User: The target is a bacterial PIN domain-containing protein: MTFTVVYDANVLFPSVLRDVLIRVARMGLNRARWSELILDEVFDSISKKQPGLDANKLARTRKLMCQAVPDCLVETQAIQTLVPALTLPDPDDRHVLAAAILAGAQVIVTTNLKDFPPDELTKFRIEAKHPDAFLQDIYHLDGALMHQAVSEAAAAYKNPPMTVGELVEHLDSKGLPISASLLRR

The starting antibody Fv is: VH: QVQLVQSGPEVKKPGASVKVSCKASGYFFYRSNISWVRQAPGQGLEWLGWIRVSKGTTNYAQKFQGRVTMTTDTSTSTASMELRSLRSDDTAVYYCARSRAGAKFLREPGFDGRLDPWGQGTLVTVSS VL: DIQMTQSPVSLSASVGDRVTITCRASQSISYNLNWYQQKPGRAPKLLIYYAATRQTGGPSRFSGRGSETEFSLTISSLQPEDFATYYCQQDKNGRLTFGQGTKLEIK

Predicted complex (target, then binder):
């Protein structure tokens, strides 16, 4: 029983949250989908926030994300064709909704809930969810695998090293207090 | 694979108008800006303005305000620039170039002005 | 508008030399500076963005540095294909401004 979600750029931009979201998908807790357009937004934003970062290293990270979740990519040309038929408060967000429709997704995971009003989404049977609410659902689906995903994410950090407790506190500090509370248990 | 292909050279008389087109392929045209830049013979680069494809909003350089109109057609992935009331000093190669729309979640102006790729250029000659 | 001043206007150097081109902004532009290479008869090509980030696939011999008002582009070991004109460009306020260009000639 695996439901399909699209991850918006704003949940893939923060490295810790991105790693947790990818790991829960790799463990089969959801089918994660995104697009080259979403990844463009992620990596352009990383470049802007961290001047002087090696573009080849960013390109490698981008490649590894797509290798980690096979079949993650929604085809760009199909998205482009669908975008003009959609209505959202910001036309620049239409590509995310288009990706969700094409993926047959039930959920868009995003911090920008106001940009995805229910009036526009429910006609496609799609819901926008904050990552904290999404991870709460994942925890209730399988808390043991959720803990495993977080443990593996923490163990992958080497510079600086990160404990599970530190990762959980990081999630709390980044607007995921419910997920952090659940993971402390 | 990402390309911008421009319309061919133009020869115009002073006072006329010219329209240069720029067809995009290999990337998502809708989520981009198109800038127009010109280069007079032996001179440097001069920005004319940009258009945000998704919104149709424009920003023109002050020098060209009132003489330039930039438009897009998303169904053909084509941007166009029209320059009116041509003068001999408008003789130049005109380039289109893509810039990114930027990420709204960073709360920057939503503008990323690095230009990549560029079209091949369109020579516009204004002579009597 | 923000004025961009490049120096030198032209420069001659030999293959293998280290070359530095500077760019000065009339006001602070943070890291919002890009570098382009233009060969005769061709469109400009993006080399460096955000002052120091090399474009994907670009040669490692090109590096950028600087912030605020003072920026430089360095070619660590000049190659024959580096003969070109180089432009800096600011993108701080949604209005683009180019430097005058630096013509690099190989001796």
């Amino acid at each position: 029983m695996t439901f399909t979600v699209v991850y918006d750029a704003n949940v893939l931009f923060p490295s810790v949250l991105r790693d947790v979201l990818i790991r829960v998908a790799r463990m089969g807790l959801n089918r994660a989908r995104w697009s080259e357009l979403i990844l463009d937004e992620v990596f352009d934003s990383i470049s802007k926030k961290q001047p002087g970062l090696d573009a080849n290293k960013l390109a490698r990270t981008r490649k590894l994300m797509c290798q980690a979740v096979p079949d993650c990519l929604v085809e760009t040309q199909a998205i482009q064709t669908l975008v003009p038929a959609l209505t959202l408060p910001d036309p620049d967000d239409r590509h995310v909704l288009a990706a969700a429709i094409l993926a047959g997704a039930q959920v868009i995971v995003t911090t920008n809930l106001k940009d995805f009003p229910p009036d526009e989404l429910t006609k496609f049977r799609i819901e926008a969810k904050h990552p904290d609410a999404f991870l709460q659902d994942i925890y209730h689906l399988d808390g043991a695998l959720m803990h495993q995903a977080v443990s593996e994410a923490a163990a992958a950090y080497k510079n600086p090293p990160m404990t599970v407790g530190e990762l959980v506190e990081h999630l709390d500090s980044k607007g995921l207090p419910i997920s952090a509370s659940l993971l402390r248990r | 694979q990402v390309q911008l292909v421009q319309s061919g050279p133009e020869v115009k008389k002073p006072g006329a108008s010219v329209k240069v087109s720029c067809k995009a392929s290999g990337y998502f045209f809708y989520r981009s800006n198109i800038s127009w830049v010109r280069q007079a013979p032996g001179q440097g680069l001069e920005w004319l303005g940009w258009i945000r494809v998704s919104k149709g909003t424009t920003n023109y350089a002050q020098k060209f305000q009132g003489r330039v109109t930039m438009t897009t057609d998303t169904s053909t992935s084509t941007a166009s620039m029209e320059l009116r009331s041509l003068r001999s000093d408008d003789t130049a190669v005109y380039y289109c170039a893509r810039s990114r729309a930027g990420a709204k979640f960073l709360r920057e102006p939503g503008f990323d002005g690095r230009l990549d790729p560029w079209g091949q250029g369109t020579l516009v000659t204004v002579s009597s | 508008d923000i004025q961009m001043t490049q120096s030198p206007v032209s420069l001659s150097a030999s293959v293998g030399d280290r070359v530095t081109i500077t760019c000065r902004a009339s006001q602070s532009i943070s890291y919002n500076l890009n570098w382009y290479q233009q060969k005769p008869g061709r469109a400009p090509k993006l080399l460096i963005y955000y002052a120091a980030t090399r474009q994907t696939g670009g040669p490692s011999r090109f590096s950028g540095r600087g912030s605020e008002t003072e920026f430089s582009l360095t070619i660590s070991s000049l190659q024959p294909e580096d003969f070109a004109t180089y432009y800096c460009q600011q993108d701080k306020n949604g209005r683009l401004t180019f430097g005058q260009g630096t013509k690099l000639e190989i001796k």

All structures and outcomes here are computed predictions, not experimental measurements.

Numbering sequentially along each chain, heavy Phe105 rests against target Ala9, Asn10, Phe13, Glu41 and Ser45. Can I order Phe105 to Met without losing binding?

Expert: Yes, predicted binding holds steady, though the substitution isn't kept. Met reaches the same target residues except Ser45, so a flexible hydrophobic side chain seems able to replace the ring.

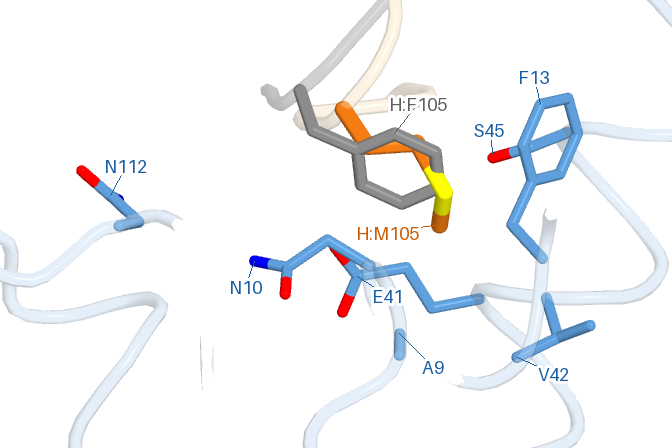
Heavy Phe105 to Met, old side chain gray and new orange, with target residues including Phe13 and Glu41 in blue. Only one of the repeated predictions is pictured each time, with dashes for its possible hydrogen bonds; a bond that most other predictions lack is treated as absent in the text.

User: Heavy Ser54 hydrogen-bonds to target Asp92. Is Ser54 to Ile good or bad news?

Expert: Bad news: predicted binding suffers badly. No reliable pose emerges, but Ile lacks the hydroxyl and probably crowds a polar spot.

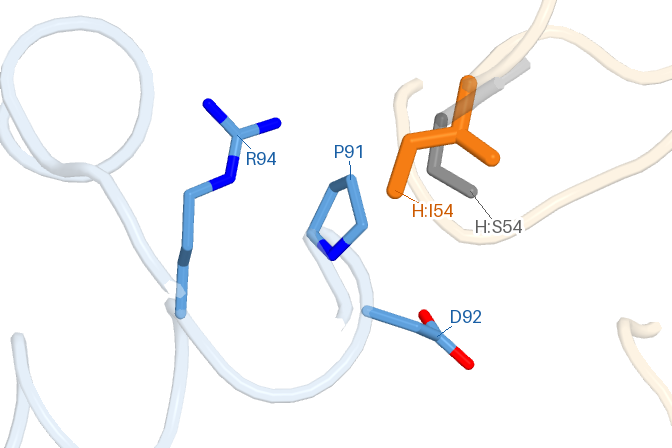
Heavy Ser54 to Ile, with target Pro91, Asp92 and Arg94.

User: Heavy Arg52 forms a salt bridge with target Asp92, and light Thr56 grazes target Ala55 and Asn56. Is heavy Arg52 to His plus light Thr56 to Tyr predicted to bind better?

Expert: No, it is predicted worse. Its placement on the target is uncertain, and neither substitution can be blamed alone.

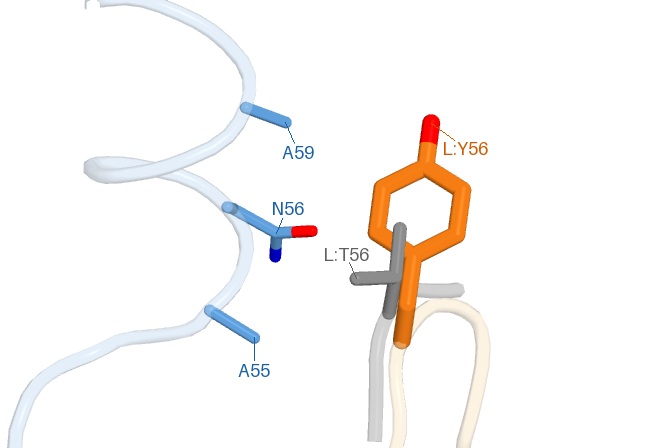
Light Thr56 to Tyr, with target Ala55, Asn56 and Ala59.

User: Light Thr53 hydrogen-bonds to the backbone of target Gly52. How would you describe the impact of Thr53 to Leu?

Expert: Strongly negative, by prediction. There is no dependable structure to inspect, but Leu's side chain cannot make that bond and may be too bulky beside the target's loop.

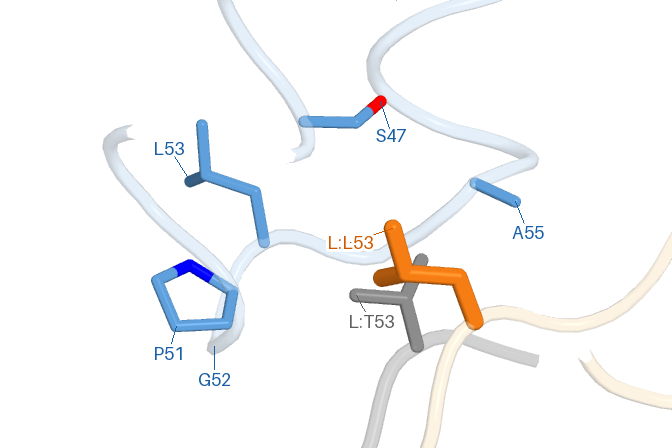
Light Thr53 to Leu, with target residues including Pro51 and Gly52.

User: Heavy Tyr27 brushes target Gln80, and heavy Phe105 sits in the patch around target Phe13. Is Tyr27 to Phe with Phe105 to Tyr expected to increase affinity?

Expert: No, little change is expected, so the starting design stays. Heavy Phe27 still brushes target Gln80. Heavy Tyr105 loses target Phe13 and Ser45 but keeps Ala9, Asn10 and Glu41, which may be packing enough.

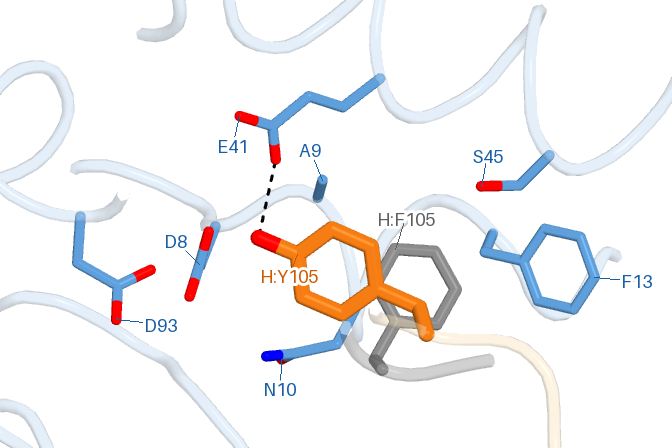
Heavy Phe105 to Tyr, with target residues including Ala9, Asn10, Phe13 and Glu41.

User: Heavy Pro109 has no consistent contact with the target. Can I order Pro109 to Asn without losing binding?

Expert: Yes, binding is predicted to improve, making this the best design so far. Asn109 makes a backbone hydrogen bond to target Lys48. Removing proline's ring may let heavy CDR3 settle against that lysine.

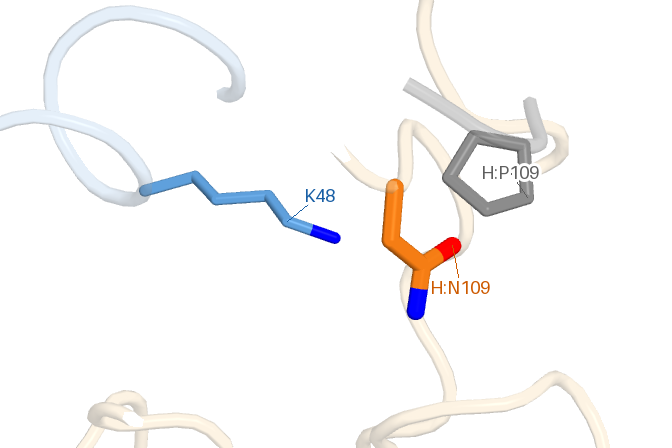
Heavy Pro109 to Asn beside target Lys48, with the old binder laid onto the new pose.

User: Heavy Ala103 lies against target Glu41. Is adding Ala103 to Asn good or bad news?

Expert: Bad news: computed binding falls sharply. Asn hydrogen-bonds to target Ser45 and the Glu41 backbone, and heavy Arg31 gains a salt bridge to target Asp92, so the contacts don't explain the drop. Perhaps burying a larger polar group costs more than those bonds repay.

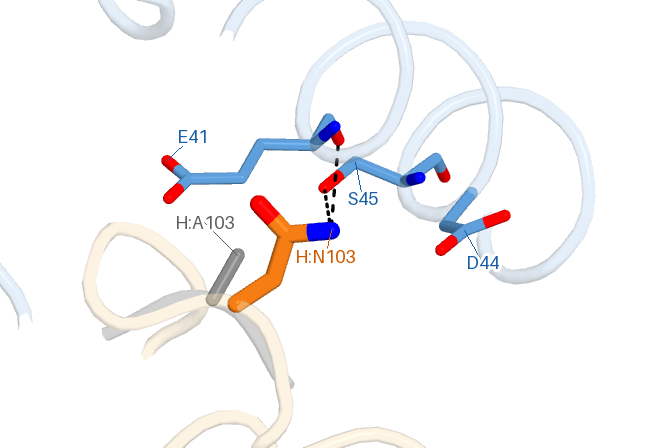
Heavy Ala103 to Asn, with target Glu41, Asp44 and Ser45.

User: Heavy Tyr30 touches target Val83 and Pro91 and hydrogen-bonds to Arg94, while heavy Arg100 forms a salt bridge with target Asp44. Is Tyr30 to Leu with Arg100 to Pro predicted to bind better?

Expert: No, it is predicted comparable and isn't kept. Leu meets target Pro84, Pro makes no lasting contact, and the bonds from heavy Lys55 to target Asp92 and light Thr53 to target Gly52 disappear. Heavy Lys104 gains packing against target Asp90, which hardly explains why those losses are tolerated.

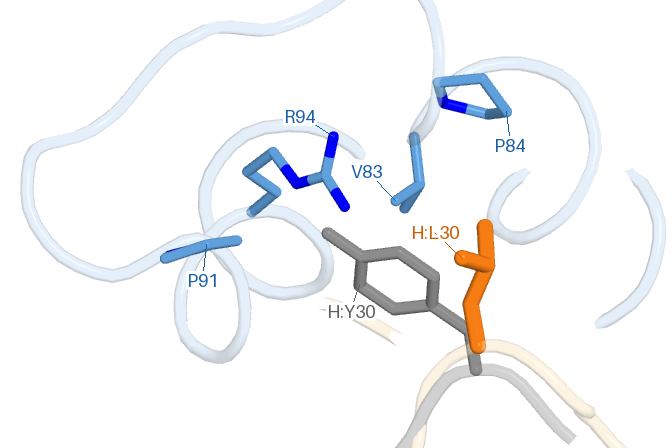
Heavy Tyr30 to Leu, with target Val83, Pro84, Pro91 and Arg94.

User: Light Tyr31 leans on target Pro51. What is the impact of Tyr31 to Ala?

Expert: Negligible, by prediction, so Tyr stays. Ala only just reaches that proline, suggesting the large ring contributes little.

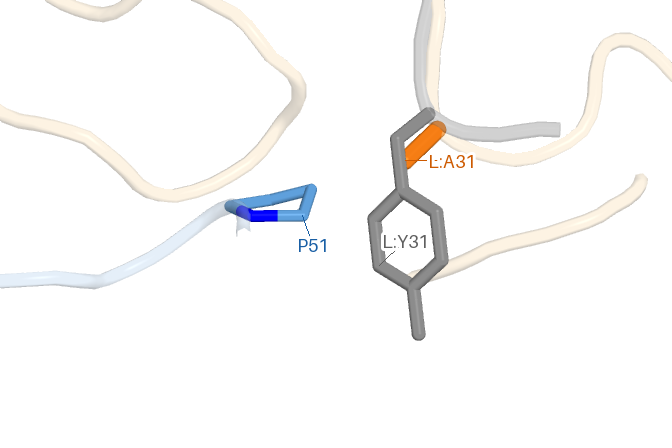
Light Tyr31 to Ala, with target Pro51.

User: Heavy Tyr30 contacts target Val83, Pro91 and Arg94, and light Thr56 skims target Ala55. Is heavy Tyr30 to Asp with light Thr56 to Ser expected to increase affinity?

Expert: No, a decrease is expected. Asp only grazes target Asp92 and Arg94, Ser has no stable contact, and heavy Lys55 loses its bridge to target Asp92. Trading a ring for a negative charge near that aspartate may outweigh new contacts at target Lys48, though neither substitution is isolated.

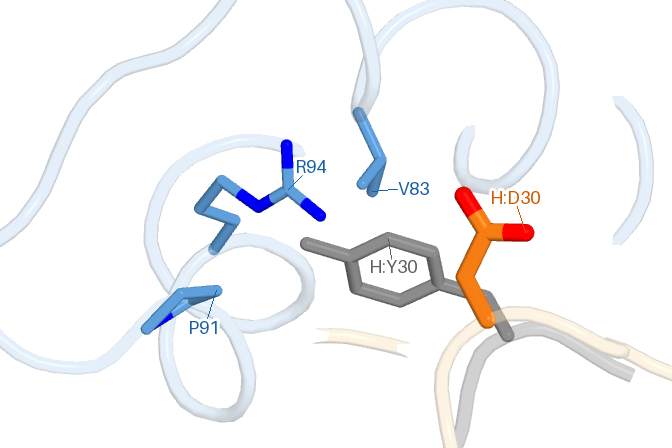
Heavy Tyr30 to Asp, with target Val83, Pro91 and Arg94.

User: Given those same tyrosine contacts, can I order heavy Tyr30 to Leu alone without losing binding?

Expert: No, predicted binding drops. Leu merely skims target Val83, Pro84, Asp92 and Arg94, and heavy Ala103 comes off target Glu41. Tyrosine probably covers this surface better, and heavy Arg100 to Pro apparently offsets the loss in the earlier pair.

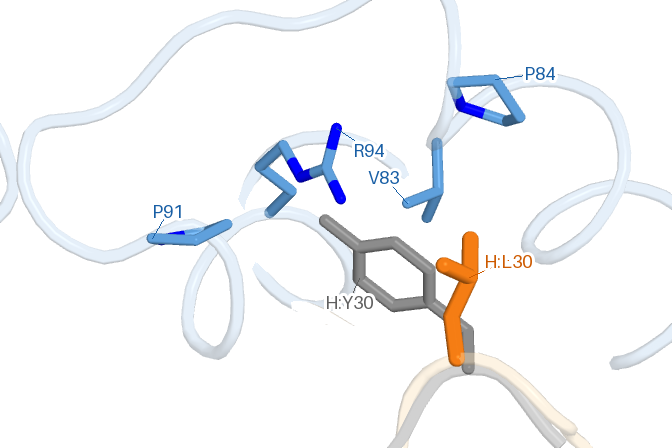
Heavy Tyr30 to Leu, with target Val83, Pro84, Pro91 and Arg94.

User: Heavy Phe28 nestles against target Leu37, Gln80 and Val83, and heavy Leu106 against target Phe13, Ser45, Lys48 and Lys49. Is Phe28 to Tyr with Leu106 to Tyr good or bad news?

Expert: Bad news: modelled binding is far weaker, with no trustworthy pose. Either site may lack room for extra bulk or a partner for a hydroxyl, but their effects can't be separated.

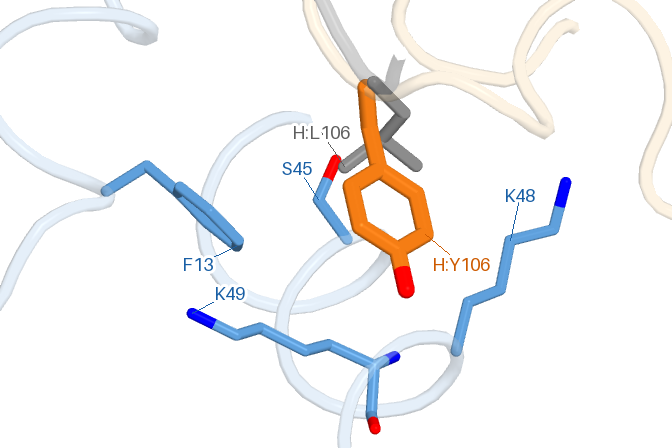
Heavy Leu106 to Tyr, with target Phe13, Ser45, Lys48 and Lys49.

User: Heavy Phe111 makes a backbone hydrogen bond to target Lys48. Is Phe111 to Tyr predicted to bind better?

Expert: No, it is predicted comparable, so Phe stays. The bond survives, presumably because it doesn't involve the ring. Heavy Arg114 loses its salt bridge to target Asp44 without evident net cost.

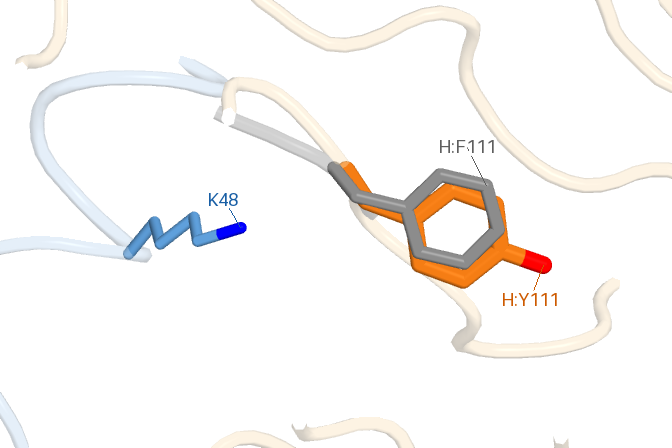
Heavy Phe111 to Tyr, with target Lys48.

User: Heavy Gly110 lightly contacts target Lys48, and light Tyr31 rests on target Pro51. What is the impact of heavy Gly110 to Pro with light Tyr31 to His?

Expert: Positive, by prediction, and both join the best design so far. Each keeps its predecessor's contact, while heavy Asn109 now also packs against target Lys48. Proline may steady the loop, but either substitution could be responsible.

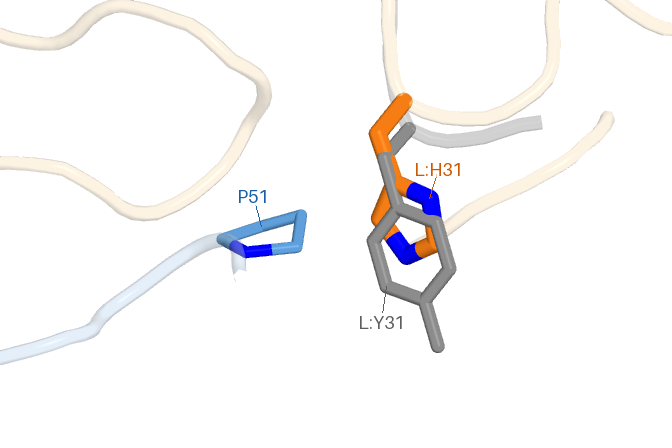
Light Tyr31 to His, with target Pro51.

User: Heavy Arg52 still forms its salt bridge with target Asp92. Is Arg52 to His alone expected to increase affinity?

Expert: Yes, an increase is expected, and it is kept. His hydrogen-bonds to and presses against target Asp92. Heavy Ser54 switches from target Asp92 to Arg94, and heavy Tyr30 trades target Pro91 and Arg94 for Pro84. The compact ring may fit more closely than Arg. This casts suspicion on light Thr56 to Tyr in the earlier pair, although the surrounding design differs.

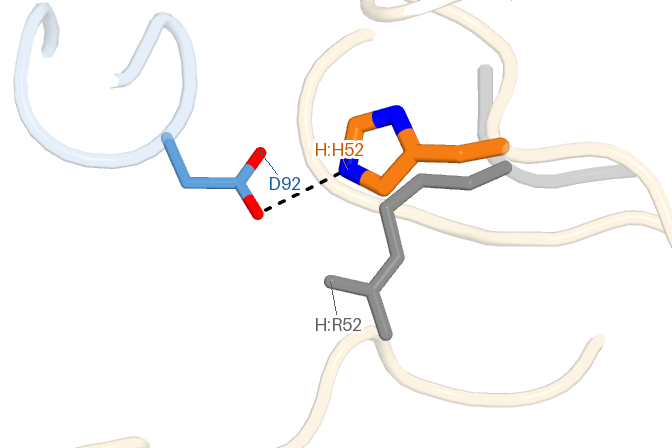
Heavy Arg52 to His, with target Asp92.

User: Which design is best overall?

Expert: The one combining heavy Arg52 to His, Pro109 to Asn and Gly110 to Pro with light Tyr31 to His. It has a confidently modelled interface and is predicted to bind far better than the start.

Its sequence is: VH: QVQLVQSGPEVKKPGASVKVSCKASGYFFYRSNISWVRQAPGQGLEWLGWIHVSKGTTNYAQKFQGRVTMTTDTSTSTASMELRSLRSDDTAVYYCARSRAGAKFLRENPFDGRLDPWGQGTLVTVSS VL: DIQMTQSPVSLSASVGDRVTITCRASQSISHNLNWYQQKPGRAPKLLIYYAATRQTGGPSRFSGRGSETEFSLTISSLQPEDFATYYCQQDKNGRLTFGQGTKLEIK

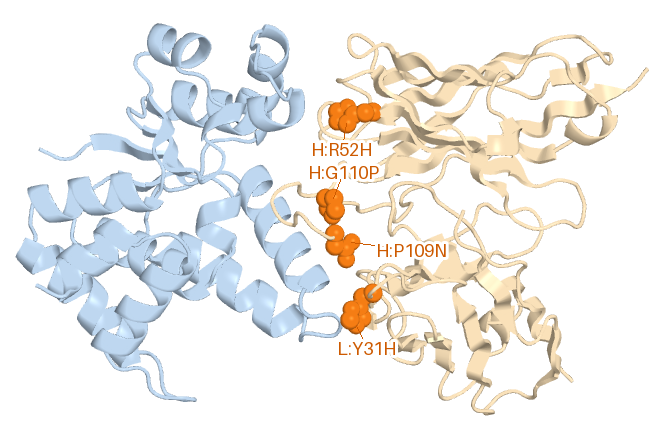
The final complex, target pale blue and binder pale orange, with side chains that differ from the start as orange spheres.

User: What does this target want from a binder?

Expert: The predictions favor hydrophobic packing on its helices through heavy Phe28, Tyr30, Phe105 and Leu106, with Met or Tyr tolerated at 105. Heavy Arg31, Lys55 and Lys104 supply positive charge for target Glu41, Asp90, Asp92, Asp93 and Asp115, though no variant tests them.

They also favor compact polar residues, heavy His52 and Ser54, beside target Asp92 and Arg94, and backbone hydrogen bonds from heavy Asn109 and Phe111 to target Lys48. Light position 31 accepts small or aromatic side chains.

They argue against bulky hydrophobic residues at heavy 54 or light 53, Asn in place of the small heavy Ala103, removing the heavy Tyr30 ring on its own, and tyrosines at heavy 28 and 106 together.